The binder, an 86-residue helical minibinder, covered a largely helical surface on a response regulator from Betaproteobacteria. Exposed leucines and valines ran across this patch, with charged and polar side chains around them.

Target sequence: MDIGPLNVLCIEDTESDFLLIERALRMAGLLGRCERVESSEALNAALLQSRWDLVLSDYAVPGMYFTDTLRRFLHHYPNLPLILVSGTIGEVKASVMVEVGAWDYVPKSRLRRLVPAVRRAIERAAAQAARRPAARETAPNPAGPRQR

Starting binder sequence: QSESQRIRRMVFDFFLDAMDELGKILKKSPDKEKRERYEREFFRFALFLFLKFRDADEDQLEELFEYMKKEFRKFLKKVKKKIKKQ

Co-folded model of the target and the binder:
Amino acid sequence: MDIGPLNVLCIEDTESDFLLIERALRMAGLLGRCERVESSEALNAALLQSRWDLVLSDYAVPGMYFTDTLRRFLHHYPNLPLILVSGTIGEVKASVMVEVGAWDYVPKSRLRRLVPAVRRAIERAAAQAARRPAARETAPNPAGPRQR
Amino acid sequence: QSESQRIRRMVFDFFLDAMDELGKILKKSPDKEKRERYEREFFRFALFLFLKFRDADEDQLEELFEYMKKEFRKFLKKVKKKIKKQ
Repeated sequence: MDIGPLNVLCIEDTESDFLLIERALRMAGLLGRCERVESSEALNAALLQSRWDLVLSDYAVPGMYFTDTLRRFLHHYPNLPLILVSGTIGEVKASVMVEVGAWDYVPKSRLRRLVPAVRRAIERAAAQAARRPAARETAPNPAGPRQR
Repeated sequence: QSESQRIRRMVFDFFLDAMDELGKILKKSPDKEKRERYEREFFRFALFLFLKFRDADEDQLEELFEYMKKEFRKFLKKVKKKIKKQ
């Protein structure tokens, strides 16, 4: 059940929110690497240049649209957990985002829920990998993936 | 099963496109409260539909998808007309 350490990418324009998230993961012993991006270009570069275990995304990041992030993950990173961590989205909208591709939602006002949500997401990703072993090894690699 | 995954992916793509179109329509309105009201209506209906998709048998997915497309297009057309009057 020990799932750390994790390489975590945060899509987040607010540095103080990023630091709270980073601290929560570090105090739980889960954190390997934690990086923040706040633009589509930086997100793209981070996804292509590194392997990530988990992505945490705010809903409202200036210059970015969460629908574009969802499309990218739906089509190119279906096995990479994406958790919505936001203080600006309403509960109904958050529920819909989970139905259409976000793996979970954690309100920033209830950040104590982050670590349990991360554990569930990583366990789900491991279960998915066990059912589809060979075809997905290169899915994050831009040279390989054609299926989904 | 593979066909079910394909249909569900098409459902998600359609919904994301509908969200983007709603955003474009609402940007034309200066009335923040009106924009928020239509957005709430959109997402409440979306949640209702996705709960139905969650529970649907594989042989129901195409019918639900056609229903979803019809209803979202109708909603977007309605909102577009109402924003235009403003």

Binder helix 1 lay along target T67, L70, R71, L74 and H75, while helix 2 covered target V92, K93, S95, V96 and E99. Both reached target M97 and V100. All structures and binding outcomes here were computed, and none was tested experimentally. Each variant was built on the best design so far, called the reference, and compared with it.

## F12Y

F12Y raised the predicted affinity over the starting design. On helix 1, binder F12 had rested against target L74 and V100. Tyrosine kept that packing and added a hydrogen bond to the backbone of target E99, which probably explained the gain. This variant became the reference.

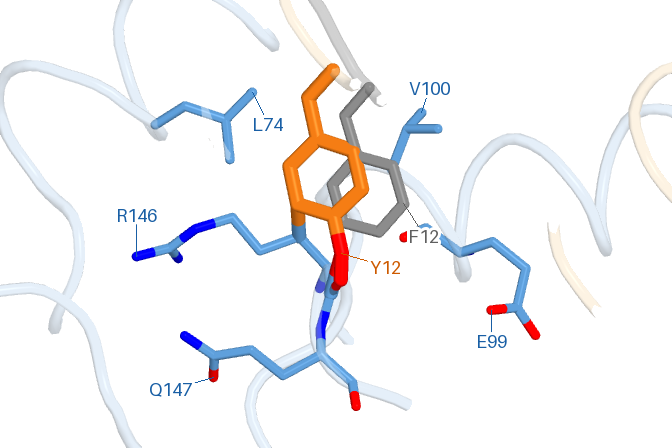
F12Y beside target L74, E99 and V100, with the old side chain gray, the new one orange and target residues blue. Each close-up shows one of several predicted models, with close polar atoms joined by dashes; a bond that most other predictions lack is treated as absent in the text.

## F43V

The F43V variant showed much poorer predicted binding. The helix 2 phenylalanine had spanned target K93, V96 and M97, whereas valine reached only V92 and V96. Helix 1 contacts with target T67, R71 and L74 also slipped, suggesting that the large ring helped seat both helices.

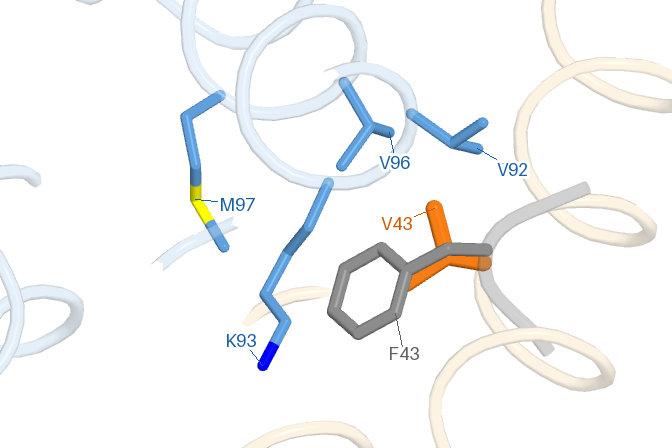
F43V with target V92, K93, V96 and M97.

## G23N

Carrying G23N, the binder was essentially unchanged in predicted binding. Neither glycine nor asparagine at this helix 1 position made lasting contact with the target, and the substitution was not adopted.

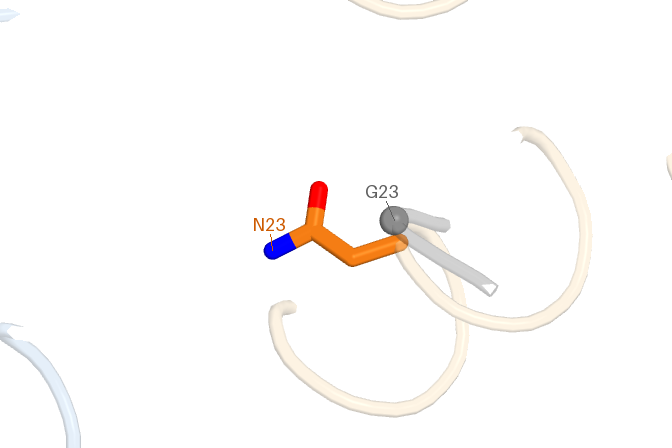
G23N, with no target residue near enough to draw.

## L16F, G23N and L47Y

Together, L16F, G23N and L47Y made the binder less sticky toward the target in the model. Binder L16 had nestled against target T67, L70 and R71. Phenylalanine extended to L74 and V100 as well, but lost the hydrogen bond between residue 16 and R71 that involved the backbone, and binder R9 and Y12 left L74. Binder N23 touched target Y65, while Y47 kept leucine's partners, V92, S95 and V96. Crowding near position 16 was plausible, although this variant could not isolate it.

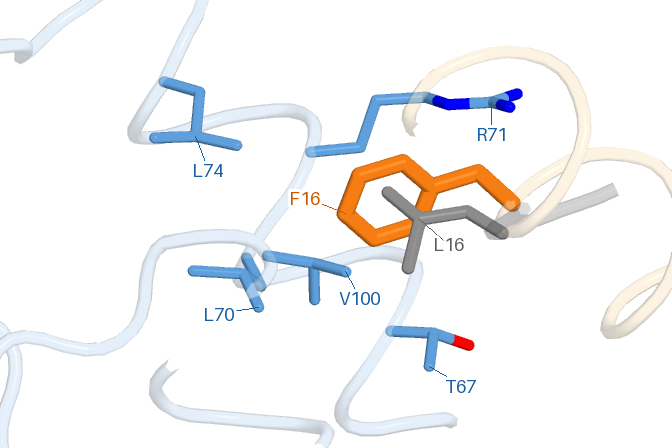
L16F with target T67, L70, R71, L74 and V100.

## A46V

The A46V variant was predicted to be a far weaker binder than the reference. Both side chains touched target V96, but with valine present, neighboring binder L47 lost target V92 and S95. The space probably suited only a small residue, with the branched valine propping helix 2 away.

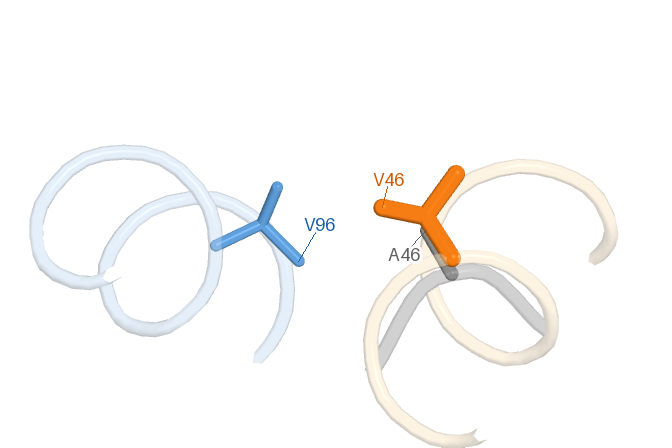
A46V against target V96.

## R8H, Y12M and D13L

Combining R8H, Y12M and D13L neither raised nor lowered the predicted affinity appreciably. Binder position 8 remained out of contact. M12 kept the packing on target L74 and V100 without tyrosine's hydrogen bond. L13 exchanged aspartate's hydrogen bond to target H75 for packing on L74 and H75, which binder R9 no longer touched. New nonpolar contact may have offset the lost bonds. The reference stayed the same.

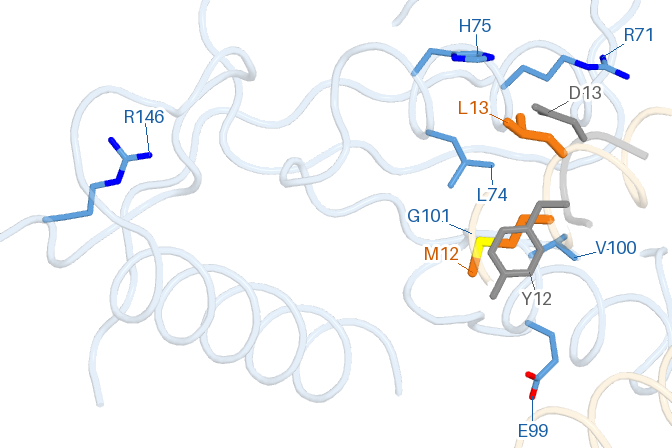
Y12M and D13L near target R71, L74, H75, E99 and V100.

## G23N, D31K and F53Y

The variant with G23N, D31K and F53Y showed better predicted binding. These binder positions, in helix 1, the following loop and helix 2 respectively, had no persistent target contact before or after. Binder D20 gained packing against target T67, but the contacts offered little explanation. G23N had been neutral alone, and no single substitution could be credited. All three were carried into the new reference.

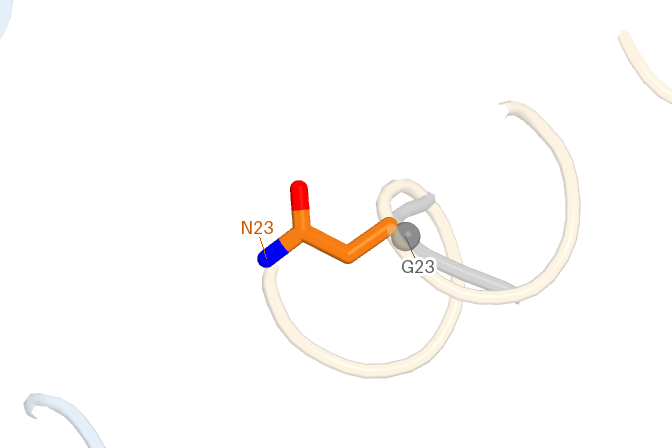
G23N, with no target residue within drawing range.

## D13L, L16D and F43Y

With D13L, L16D and F43Y, predicted binding was severely impaired. The variant could not be placed reliably on the target, so its contacts were unknown. Aspartate at binder position 16 would put a charge against target L70, a likely penalty. The variant also gave up D13's hydrogen bond to target H75 and added a hydroxyl to the ring packed against target K93 and V96. The separate costs were unresolved.

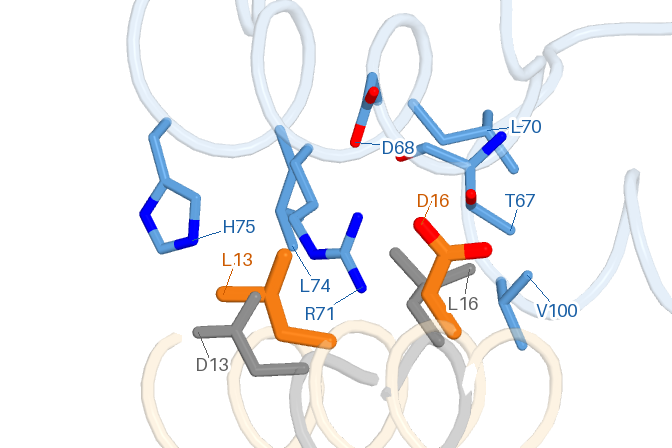
L16D and D13L, overlaid on the earlier design's pose, near target T67, L70, R71, L74 and H75.

## L16F

L16F alone left the binder less sticky in the prediction. The ring again added target L74 and V100 to leucine's partners, while binder Y12 lost L74 and binder D20 lost its hydrogen bond and packing with target T67. New contacts elsewhere, including binder K27 with target Y65, did not compensate. The larger side chain apparently reached farther at its neighbors' expense.

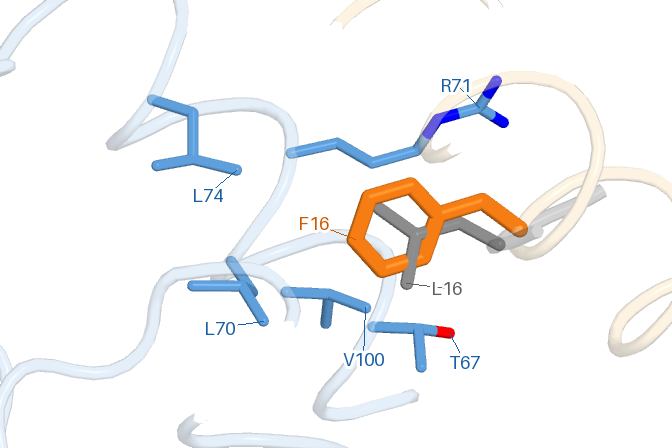
L16F among target T67, L70, R71, L74 and V100.

## Y12F, L16W and R54K

The Y12F, L16W and R54K variant was a much weaker predicted binder than the reference. Binder F12 held target V100 but lost L74 and the bond to E99, while K54, in the loop after helix 2, preserved arginine's salt bridge with E99. W16 kept leucine's packing partners and reached V100, but the polar links from binder D13 to target H75 and binder D17 to target R71 disappeared. Excess bulk at 16 and reversal of the earlier F12Y gain could both have contributed.

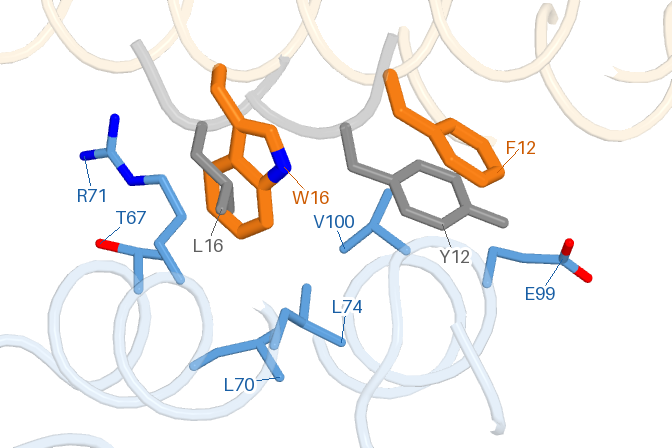
L16W and Y12F with target T67, L70, R71, L74, E99 and V100.

## F75Y

F75Y left the computed affinity about where it was. This binder position lay in helix 3, where neither ring engaged the target. The substitution was not kept.

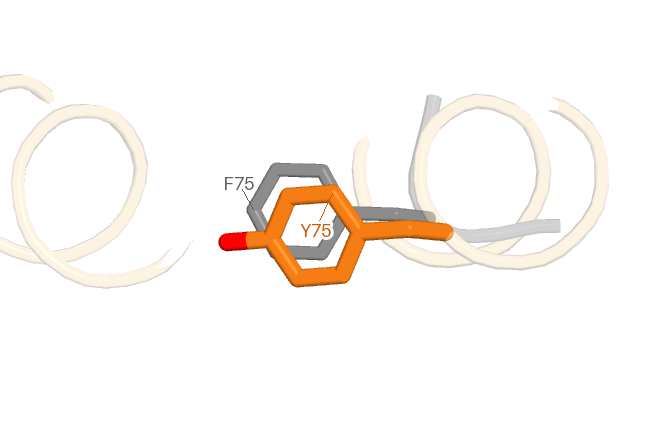
F75Y, with no target residue close enough to show.

## L16F, K34L and V79A

The L16F, K34L and V79A variant showed far poorer modelled binding. F16 again spread onto target L74 and V100, while binder R9 and Y12 lost L74 and binder D20 lost its bond to target T67. Binder positions 34 and 79, in helices 2 and 3, stayed clear of the target. The drop exceeded that of L16F alone, perhaps through effects on the binder's own fold.

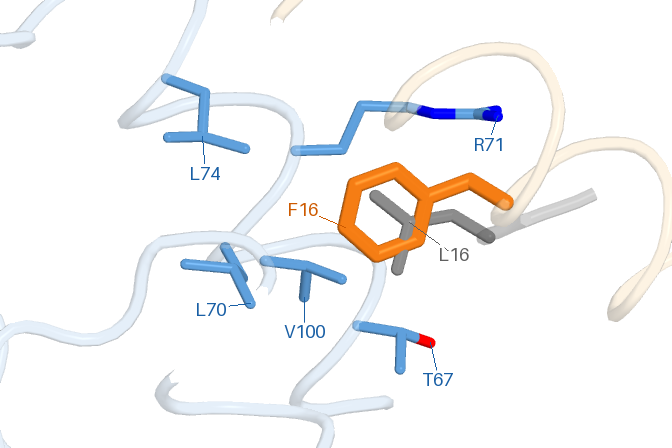
L16F facing target T67, L70, R71, L74 and V100.

## L16F, L47Y and I83V

Carrying L16F, L47Y and I83V, the binder was greatly impaired in predicted binding. F16 retained the bond to target R71 this time, but its reach to L74 again coincided with binder R9 and Y12 losing that residue. Target M97 swapped binder M19 for F15. Y47 found no partners beyond leucine's, and position 83 in helix 3 remained off the interface. The contacts did not clearly explain the added loss beyond L16F.

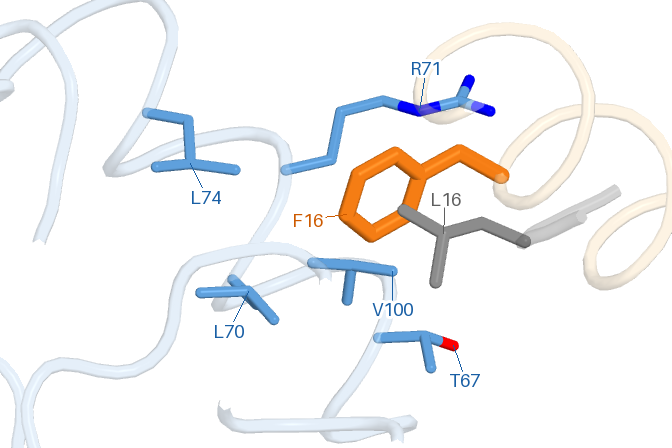
L16F beside target T67, L70, R71, L74 and V100.

## S4P, R6K and L16F

S4P, R6K and L16F rendered the modelled binder much less sticky. Binder positions 4 and 6 touched no target residue in either form, although proline could have disturbed the start of helix 1. F16 extended to target L74 and V100 as before, while binder Y12 lost L74, M19 lost target M97, and D17 lost its salt bridge with target R71.

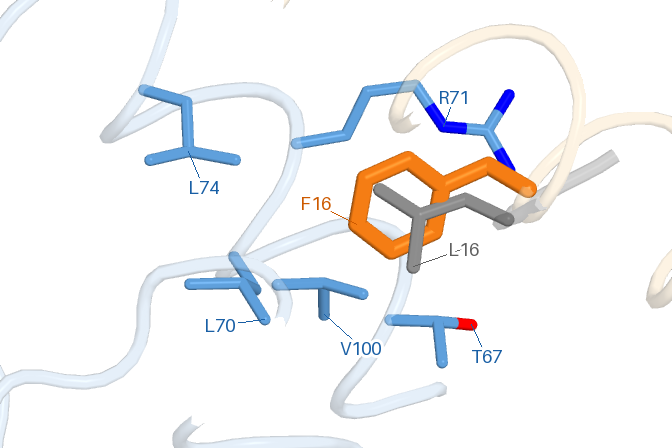
L16F near target T67, L70, R71, L74 and V100.

## F43V on the updated reference

F43V gave a far weaker predicted binder on this background too. Valine kept phenylalanine's partners here, target K93 and V96, and added V92, yet binder Y12 lost target L74 and binder L16 lost target L70. A small side chain could apparently touch the same residues without filling the space that the ring had occupied.

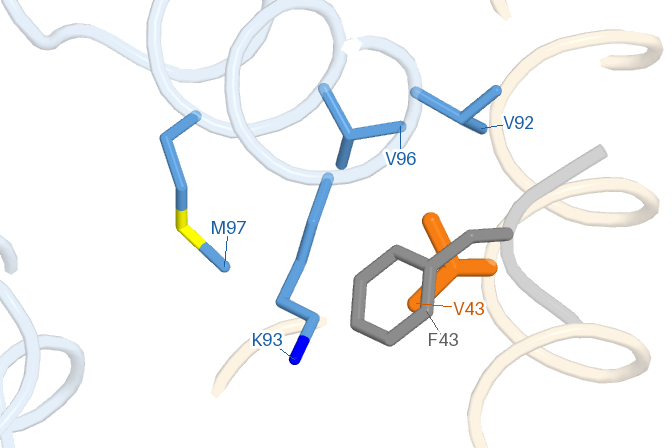
F43V beside target V92, K93, V96 and M97.

## E39F, L47F and L51V

E39F, L47F and L51V, all in helix 2, sharply lowered the predicted affinity. Binder E39 had packed against target K93 and formed a salt bridge with it, and phenylalanine did neither. F47 kept target S95 and V96 but lost V92, and V51 gave up leucine's glancing contact with target E99. The missing charge pair was a plausible contributor, but it was not tested alone.

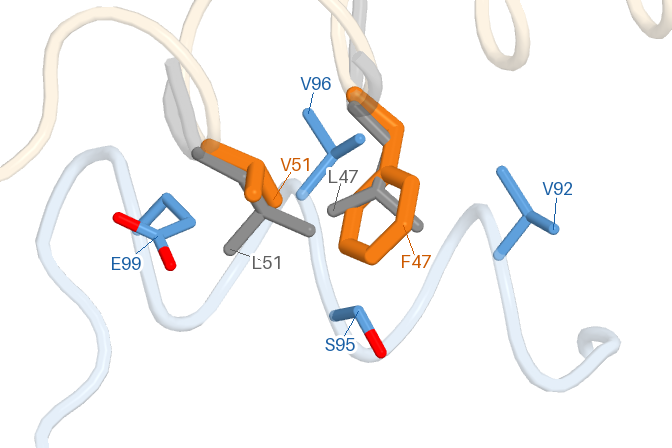
L47F and L51V with target V92, S95, V96 and E99.

## Final design and target preferences

The best design carried F12Y, G23N, D31K and F53Y. It was predicted to bind far better than the start, with a confidently modelled interface.

Final binder sequence: QSESQRIRRMVYDFFLDAMDELNKILKKSPKKEKRERYEREFFRFALFLFLKYRDADEDQLEELFEYMKKEFRKFLKKVKKKIKKQ

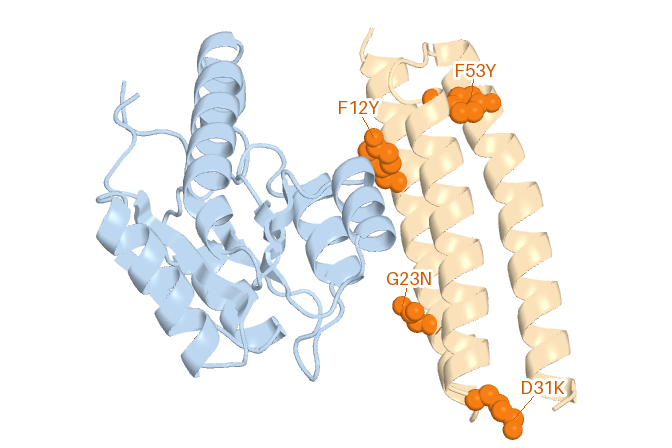
The whole final complex, with the target pale blue, the binder pale orange and side chains that differ from the start as orange spheres.

The predictions favored nonpolar side chains sized to the surface: leucine at binder position 16 against target T67, L70 and R71, phenylalanine at 43 over K93 and V96, and alanine at 46 against V96. Binder F15, M19, L47 and F50 completed this packing, although none was varied alone. At 12, tyrosine was preferred to phenylalanine, covering target L74 and V100 while bonding to the E99 backbone, though methionine was tolerated alongside R8H and D13L.

Around this core, the favored design paired binder D17 and D20 with target R71, binder E39 with target K93, and binder R54 with target E99. Binder R9 and D13 met target H75, but those contacts appeared replaceable. The predictions argued against valine at 43 or 46 and phenylalanine at 16, and, from combined substitutions only, against tryptophan or aspartate at 16 and the loss of E39. They favored a close fit that left neighboring contacts intact over a longer reach by any one side chain.